The target is YhcF, a GntR-family DNA-binding transcriptional regulator from Actinomycetes.

Target sequence: MTTNGISISVNHASPVPPYEQLRVQLADLISIGRLTQGDRLPSVRQLASDLGLANNTVVRAYRELETAGLVKSRRGSGTQVVAPAATTDIKAKLAEHASSYAAAARQLNATDEETLAAIRHALACRDTP

Starting minibinder sequence: SLSRREIERLLREIDRLFPLLEAYAEAQPGDDEEARYMEARNAAVDRFWAVMARLLRDLDDPEVRAELLRKREFVWKNF

Modelled complex:
């Protein structure tokens, strides 16, 4: 279910575990409507290969999404988005991520300027695969 | 930041956790695990990541860091 303009990646250097990085990104795409009900997620094997992750890492992320009611696995059909049509405020989601990022930057003793520069750099590079 | 005693305590926790994770990785079948087994396995993985994040933030000894990064890579590749 990876399409143009939708990018999923994991950062090996991040203190956040890879399955949580994957879960959050997929949950966000579902909550803002970039992945909608009926959309199929990639197979576990394909996504693990694409991201350089263990299969069990992707399995764990998918199972946590299923426990949260955002996807459902079906025999022979893989995993599909089944999230309710809840309206999600992109501003609220951005605030959540910004808060987490700022906290991580403070743990690294980054200055505010270093923290902002890193996010500006990431925005400039976001079109790379 | 972590005190020396806290760093030593967290290093001992890694020494306790990592052999468990090695064992879980060896017994990692592709399906139909009992729910309690998977719950315990995931909890050990979560605790490893939490401890590792704290250690790698504050620990500067390059030999100890290199050992921790090797263990982190193992967990990354298997869990």
């Amino acid at each position: 279910m990876t399409t143009n303009g939708i990018s999923i990646s994991v950062n090996h250097a991040s203190p956040v575990p890879p399955y949580e990085q994957l879960r959050v990104q997929l949950a966000d795409l579902i909550s803002i409507g970039r992945l909608t009900q009926g959309d199929r997620l990639p197979s576990v094997r394909q996504l693990a290969s694409d991201l350089g992750l263990a299969n069990n890492t992707v399995v764990r992320a998918y199972r946590e999404l299923e426990t949260a009611g955002l996807v459902k696995s079906r025999r022979g059909s893989g995993t599909q988005v089944v999230a309710p049509a809840a309206t999600t405020d992109i501003k609220a989601k951005l605030a959540e991520h910004a808060s987490s990022y700022a906290a991580a930057a403070r743990q690294l003793n980054a200055t505010d300027e270093e923290t902002l520069a890193a996010i500006r750099h990431a925005l400039a590079c976001r079109d790379t695969p | 930041s972590l005190s020396r005693r806290e760093i030593e305590r967290l290093l001992r926790e890694i020494d306790r956790l990592f052999p468990l994770l090695e064992a879980y990785a060896e017994a990692q079948p592709g399906d139909d695990e009992e729910a309690r087994y998977m719950e315990a396995r995931n909890a050990a993985v979560d605790r490893f990541w939490a401890v590792m994040a704290r250690l790698l933030r504050d620990l500067d000894d390059p030999e100890v860091r290199a050992e921790l990064l090797r263990k982190r890579e193992f967990v990354w590749k298997n869990f």

All structures and binding outcomes here are computed predictions, not laboratory measurements.

## Candidate 1: F79N

The binder ends in a loop at Phe79, whose backbone hydrogen-bonds to target Thr57. Does F79N improve predicted binding?

Yes, and this becomes the working design. Asn79 keeps the bond, which needs no particular side chain. Elsewhere, binder Met38 now rests against target Asn56 and binder Trp76 hydrogen-bonds to target His12, so the benefit may be indirect.

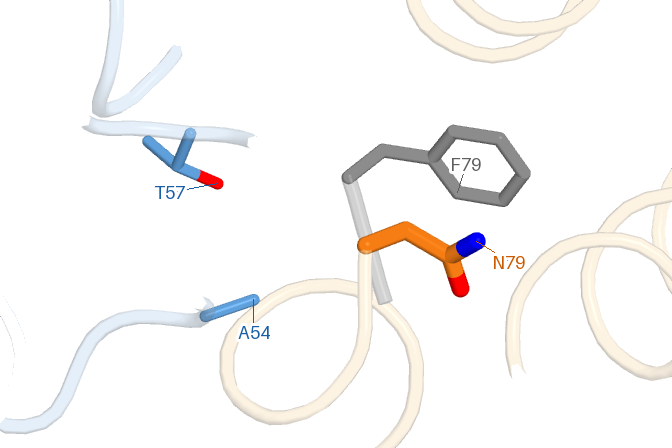
F79N beside target Ala54 and Thr57, with the old side chain gray, the new one orange and target residues blue. Only one of the repeated predictions is pictured each time, with dashes for its possible hydrogen bonds; the description keeps to bonds found in a majority of the models.

## Candidate 2: R41I

Arg41, in the binder's second helix, lies against target Asn56. If R41I were the only difference, would predicted binding remain the same?

No, it would fall sharply, leaving no reliable bound arrangement. Short, branched isoleucine probably cannot replace arginine's long, flexible reach toward a polar neighbor.

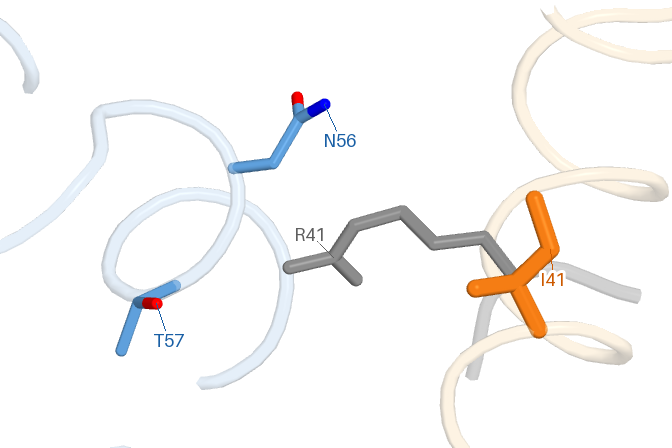
R41I laid onto the earlier pose, with target Asn56 and Thr57.

## Candidate 3: V45E

One helical turn along, binder Val45 touches target Tyr19. Does V45E loosen the binder's hold?

Yes, the predicted hold weakens, and the binder's placement becomes uncertain. A charged carboxylate is probably costly where valine offers the aromatic ring a nonpolar surface.

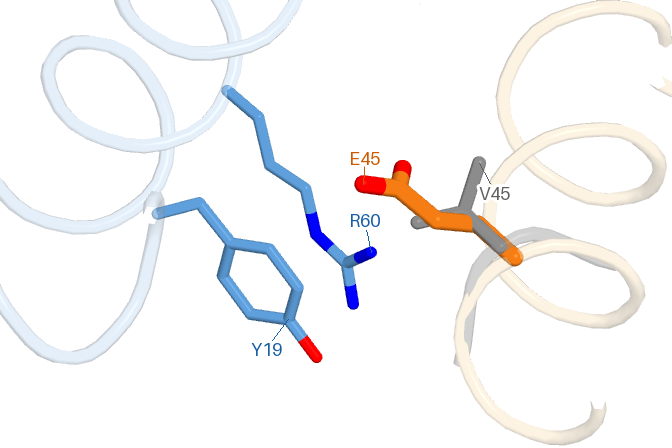
V45E with target Tyr19 and Arg60.

## Candidate 4: M38Q, W76T, K77M

Binder Met38 meets target Asn56. In the binder's third helix, Trp76 nestles among target Val10, Asn11, His12, Pro18 and Leu53, while Lys77 grazes target Gly52, Leu53 and Ala54. Do M38Q, W76T and K77M improve binding?

No, predicted binding is far worse, with no dependable pose. Losing the broad tryptophan ring is a plausible cause, though no change is tested alone.

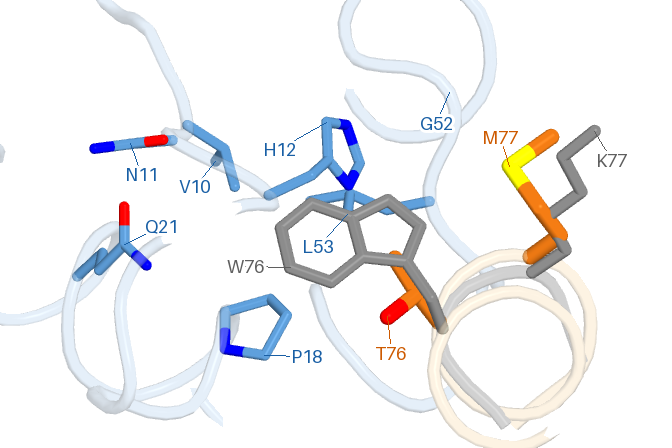
W76T and K77M with target residues including His12, Pro18 and Leu53.

## Candidate 5: K77W

Binder Lys77 only brushes the target loop from Gly52 to Ala54. With K77W alone, would binding remain the same?

Yes, the prediction is about level, and Lys77 stays. Trp77 hydrogen-bonds to target His12 and lies against it, Gly52 and Leu53. Contacts also form elsewhere, but binder Arg72 loses its bonds to the target backbone and binder Trp49 leaves target Pro18. The gains and losses may cancel.

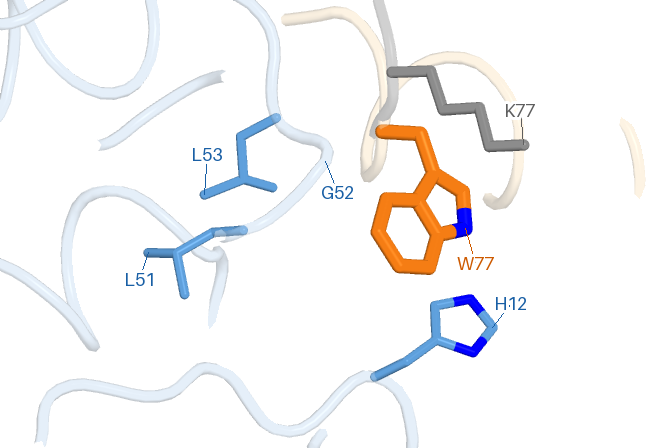
K77W with target His12, Leu51, Gly52 and Leu53.

## Candidate 6: R41L, R57S, R72I

Binder Arg41 contacts target Asn56, binder Arg57 skims target Gln107, and binder Arg72 hydrogen-bonds to the backbone of target His12 and Ser14. Do R41L, R57S and R72I reduce the hold?

Yes, the modelled hold is greatly reduced, and no clear docking emerges. Isoleucine cannot supply arginine's side-chain hydrogen bonds, although R41I suggests that losing Arg41 could be enough.

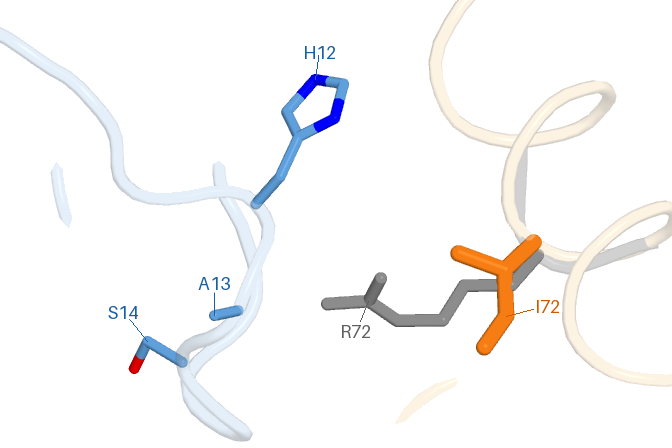
R72I laid onto the earlier pose, with target His12, Ala13 and Ser14.

## Candidate 7: W49Q, R72N, E73D

Binder Trp49 covers target Pro17 and Pro18. Binder Arg72 bonds to the same target loop, where binder Glu73 lightly touches His12. Do W49Q, R72N and E73D improve binding?

No, computed binding is much worse, and the pose is unresolved. All three side chains shrink and may fall short of the loop, but their effects cannot be separated.

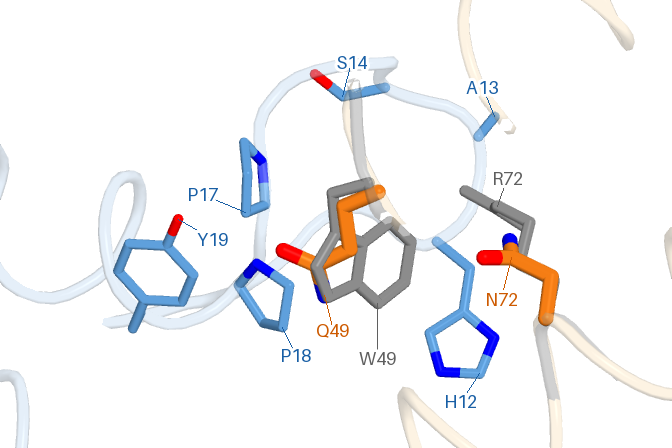
W49Q and R72N laid onto the earlier pose, with target residues including His12, Ser14, Pro17 and Pro18.

## Candidate 8: M38F, N42W, W49A

Along the binder's second helix, Met38 meets target Asn56, Asn42 meets target Arg60, and Trp49 meets target Pro17 and Pro18. With M38F, N42W and W49A, would binding remain the same?

No, it is predicted to increase, and all three changes are kept. Trp42 spreads across target Asn56, Val59, Arg60 and Arg63, hydrogen-bonding to Asn56 and, through its own backbone, to Arg60. Binder Phe38 still meets target Asn56, and binder Ala49 retains target Pro17.

The pose shifts: binder Arg72 switches to the backbone of target Ala13, while binder Trp76 trades target Val10 for Val16 and bonds to the Ser14 backbone. Trp42's broad coverage of the target helix may explain the gain, but no candidate isolates it.

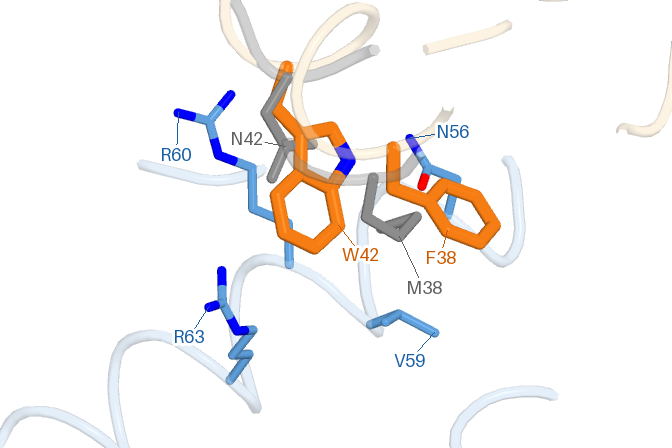
N42W and M38F with target Asn56, Val59, Arg60 and Arg63.

## Candidate 9: W42R, D46W, R72Y

Binder Trp42 covers that target helix, binder Asp46 hydrogen-bonds to target Tyr19 and forms a salt bridge with Arg60, and binder Arg72 contacts target Ala13 and Pro15. Do W42R, D46W and R72Y weaken the hold?

Yes, the expected hold is far weaker, with no trustworthy placement. Removing a negative charge and adding a positive one near the target's arginines plausibly contributes.

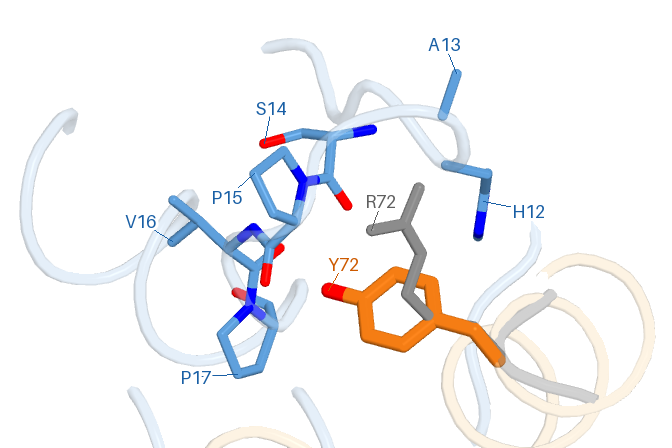
R72Y laid onto the earlier pose, with target His12 through Pro17.

## Candidate 10: F38N, R41M, W76H

Binder Phe38 and Arg41 both touch target Asn56, while binder Trp76 sits against target His12, Val16, Pro17 and Pro18. Do F38N, R41M and W76H improve binding?

No, predicted binding drops steeply, and the binder finds no definite position. Histidine's smaller ring may cover the loop poorly, though losing Arg41 is also suspect.

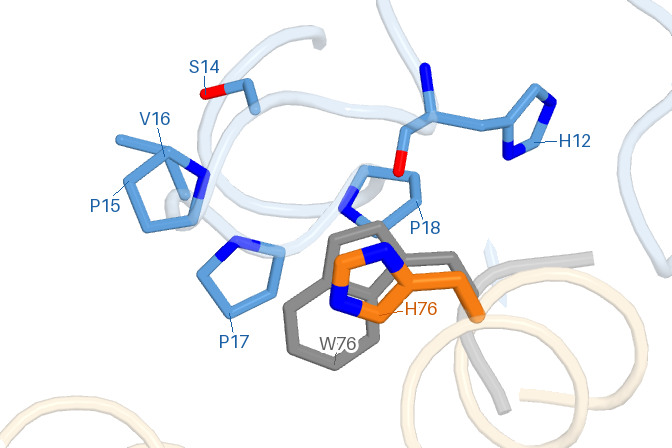
W76H with target His12 and Ser14 through Pro18.

## Candidate 11: A35E

Ala35, in the binder's second helix, makes no lasting target contact. If A35E were the only difference, would binding remain the same?

No, computed binding would increase, so Glu35 joins the working design. It has no steady target partner either, and the contacts do not explain the gain.

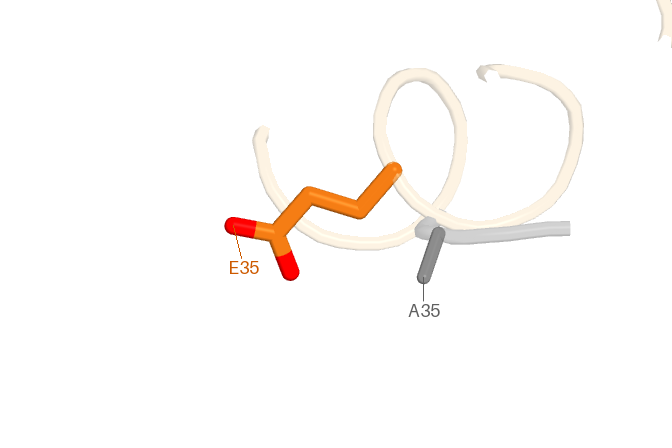
A35E, with the old binder laid onto the new pose and no target residue close enough to draw.

## Candidate 12: R41Q, W42T, W76Y

Binder Arg41 and Trp42 engage the target helix around Asn56, while binder Trp76 lies along the target loop and bonds to its Ser14 backbone. Do R41Q, W42T and W76Y reduce the hold?

Yes, the predicted loss is large, and the complex is poorly defined. The replacements can all hydrogen-bond, so lost size and shape may matter more here than polarity.

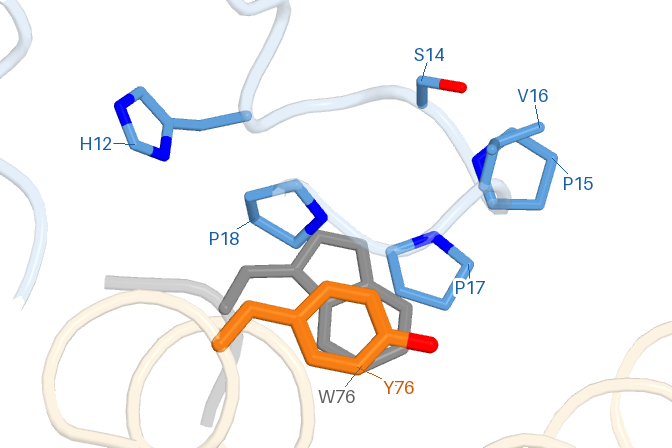
W76Y with target His12 and Ser14 through Pro18.

## Candidate 13: F38S, W42H, W76T

Binder Phe38 now only grazes target Asn56 and Arg63, whereas binder Trp42 and Trp76 cover the target's helix and loop. Do F38S, W42H and W76T improve binding?

No, modelled binding is far worse, with no convincing pose. Replacing both tryptophans again probably removes too much packing surface, though neither can be singled out.

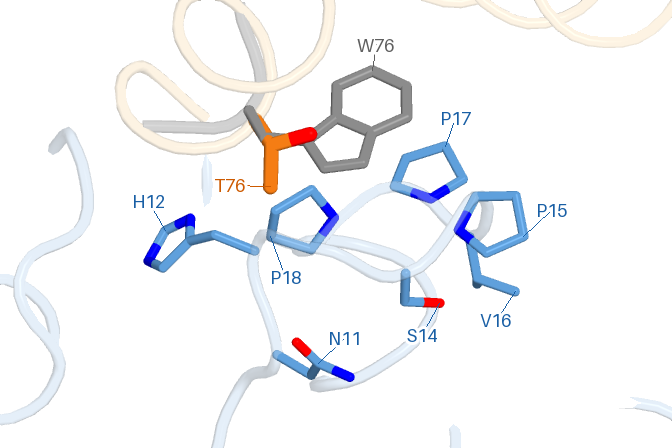
W76T laid onto the earlier pose, with target residues including His12, Val16 and Pro18.

## Candidate 14: L59V

Leu59 lies in a binder loop without persistent target contact. With L59V alone, would binding remain the same?

Yes, predicted binding is roughly unchanged, and Leu59 stays. Valine also has no steady target partner, which likely explains why this conservative change matters little.

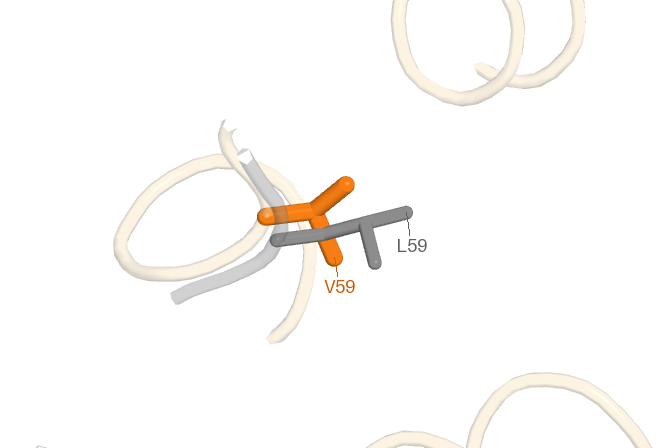
L59V, with no target residue close enough to draw.

## Candidate 15: D46P

Asp46, within the binder's second helix, bonds to target Tyr19 and pairs with the charge of target Arg60. Does D46P loosen the hold?

Yes, the computed hold is much weaker. Pro46 touches target Arg60 but makes neither polar interaction. Despite new packing elsewhere, binder Trp42 loses its bond to target Asn56 and its contact with Val59. The missing carboxylate and proline's tendency to distort helices may both contribute.

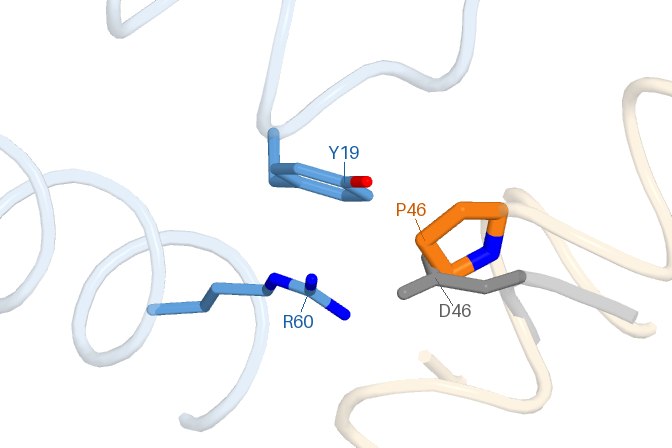
D46P with target Tyr19 and Arg60.

## Candidate 16: F38Y

Binder Phe38 makes glancing contact with target Asn56 and Arg63. Does F38Y improve binding?

No, the prediction is roughly neutral, and Phe38 stays. Tyr38 merely brushes target Asn56, so its added hydroxyl apparently finds little to do.

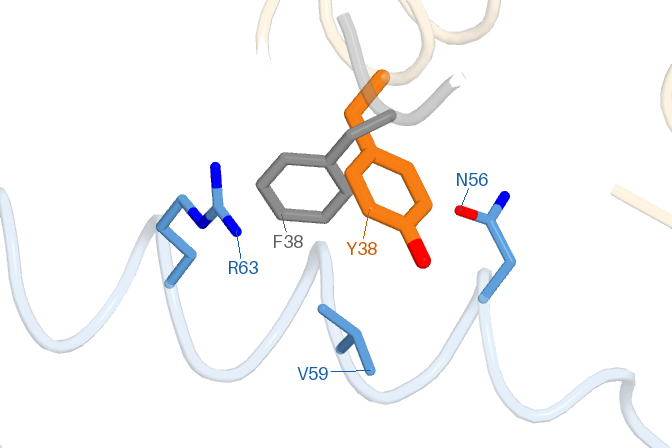
F38Y with target Asn56, Val59 and Arg63.

## The resulting design

The best design is candidate 11, carrying A35E, M38F, N42W, W49A and F79N. Its predicted binding is far better than the starting design's, and its interface is modelled with confidence.

Final sequence: SLSRREIERLLREIDRLFPLLEAYAEAQPGDDEEERYFEARWAAVDRFAAVMARLLRDLDDPEVRAELLRKREFVWKNN

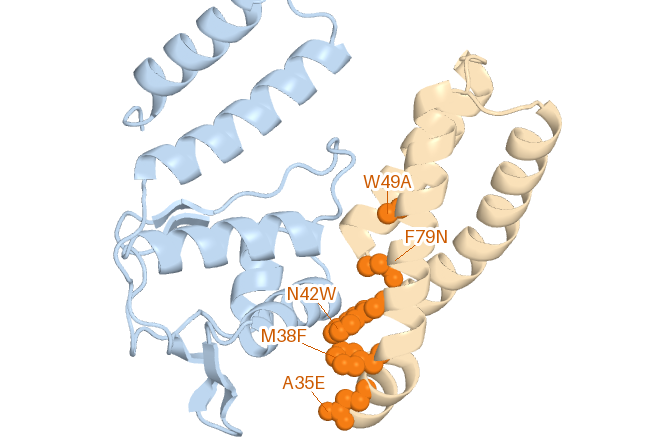
The final complex, with the target pale blue, the binder pale orange and side chains that differ from the start as orange spheres.

## What this target wants

The predictions favor a large aromatic side chain on each of two target patches. Binder Trp42 covers Val59, Arg60 and Arg63 on the target helix and hydrogen-bonds to Asn56. Binder Trp76 covers target His12, Val16, Pro17 and Pro18 and bonds to the Ser14 backbone. The evidence for both comes from grouped changes.

Around these, the predictions favor polar partners: a long binder Arg41 against target Asn56, an acidic binder Asp46 for target Tyr19 and Arg60, and binder Arg72 reaching the backbone of target Ala13. Binder Lys77 rests on target His12, and the backbone of binder Asn79 bonds to target Asn56 and Thr57. Glutamate is favored at binder position 35 without an evident contact, while positions 38, 49, 59 and 77 tolerate some variation.

In the binder, the predictions argue against isoleucine at 41, glutamate at 45, proline at 46, and combinations that replace Trp42, Arg72 or Trp76.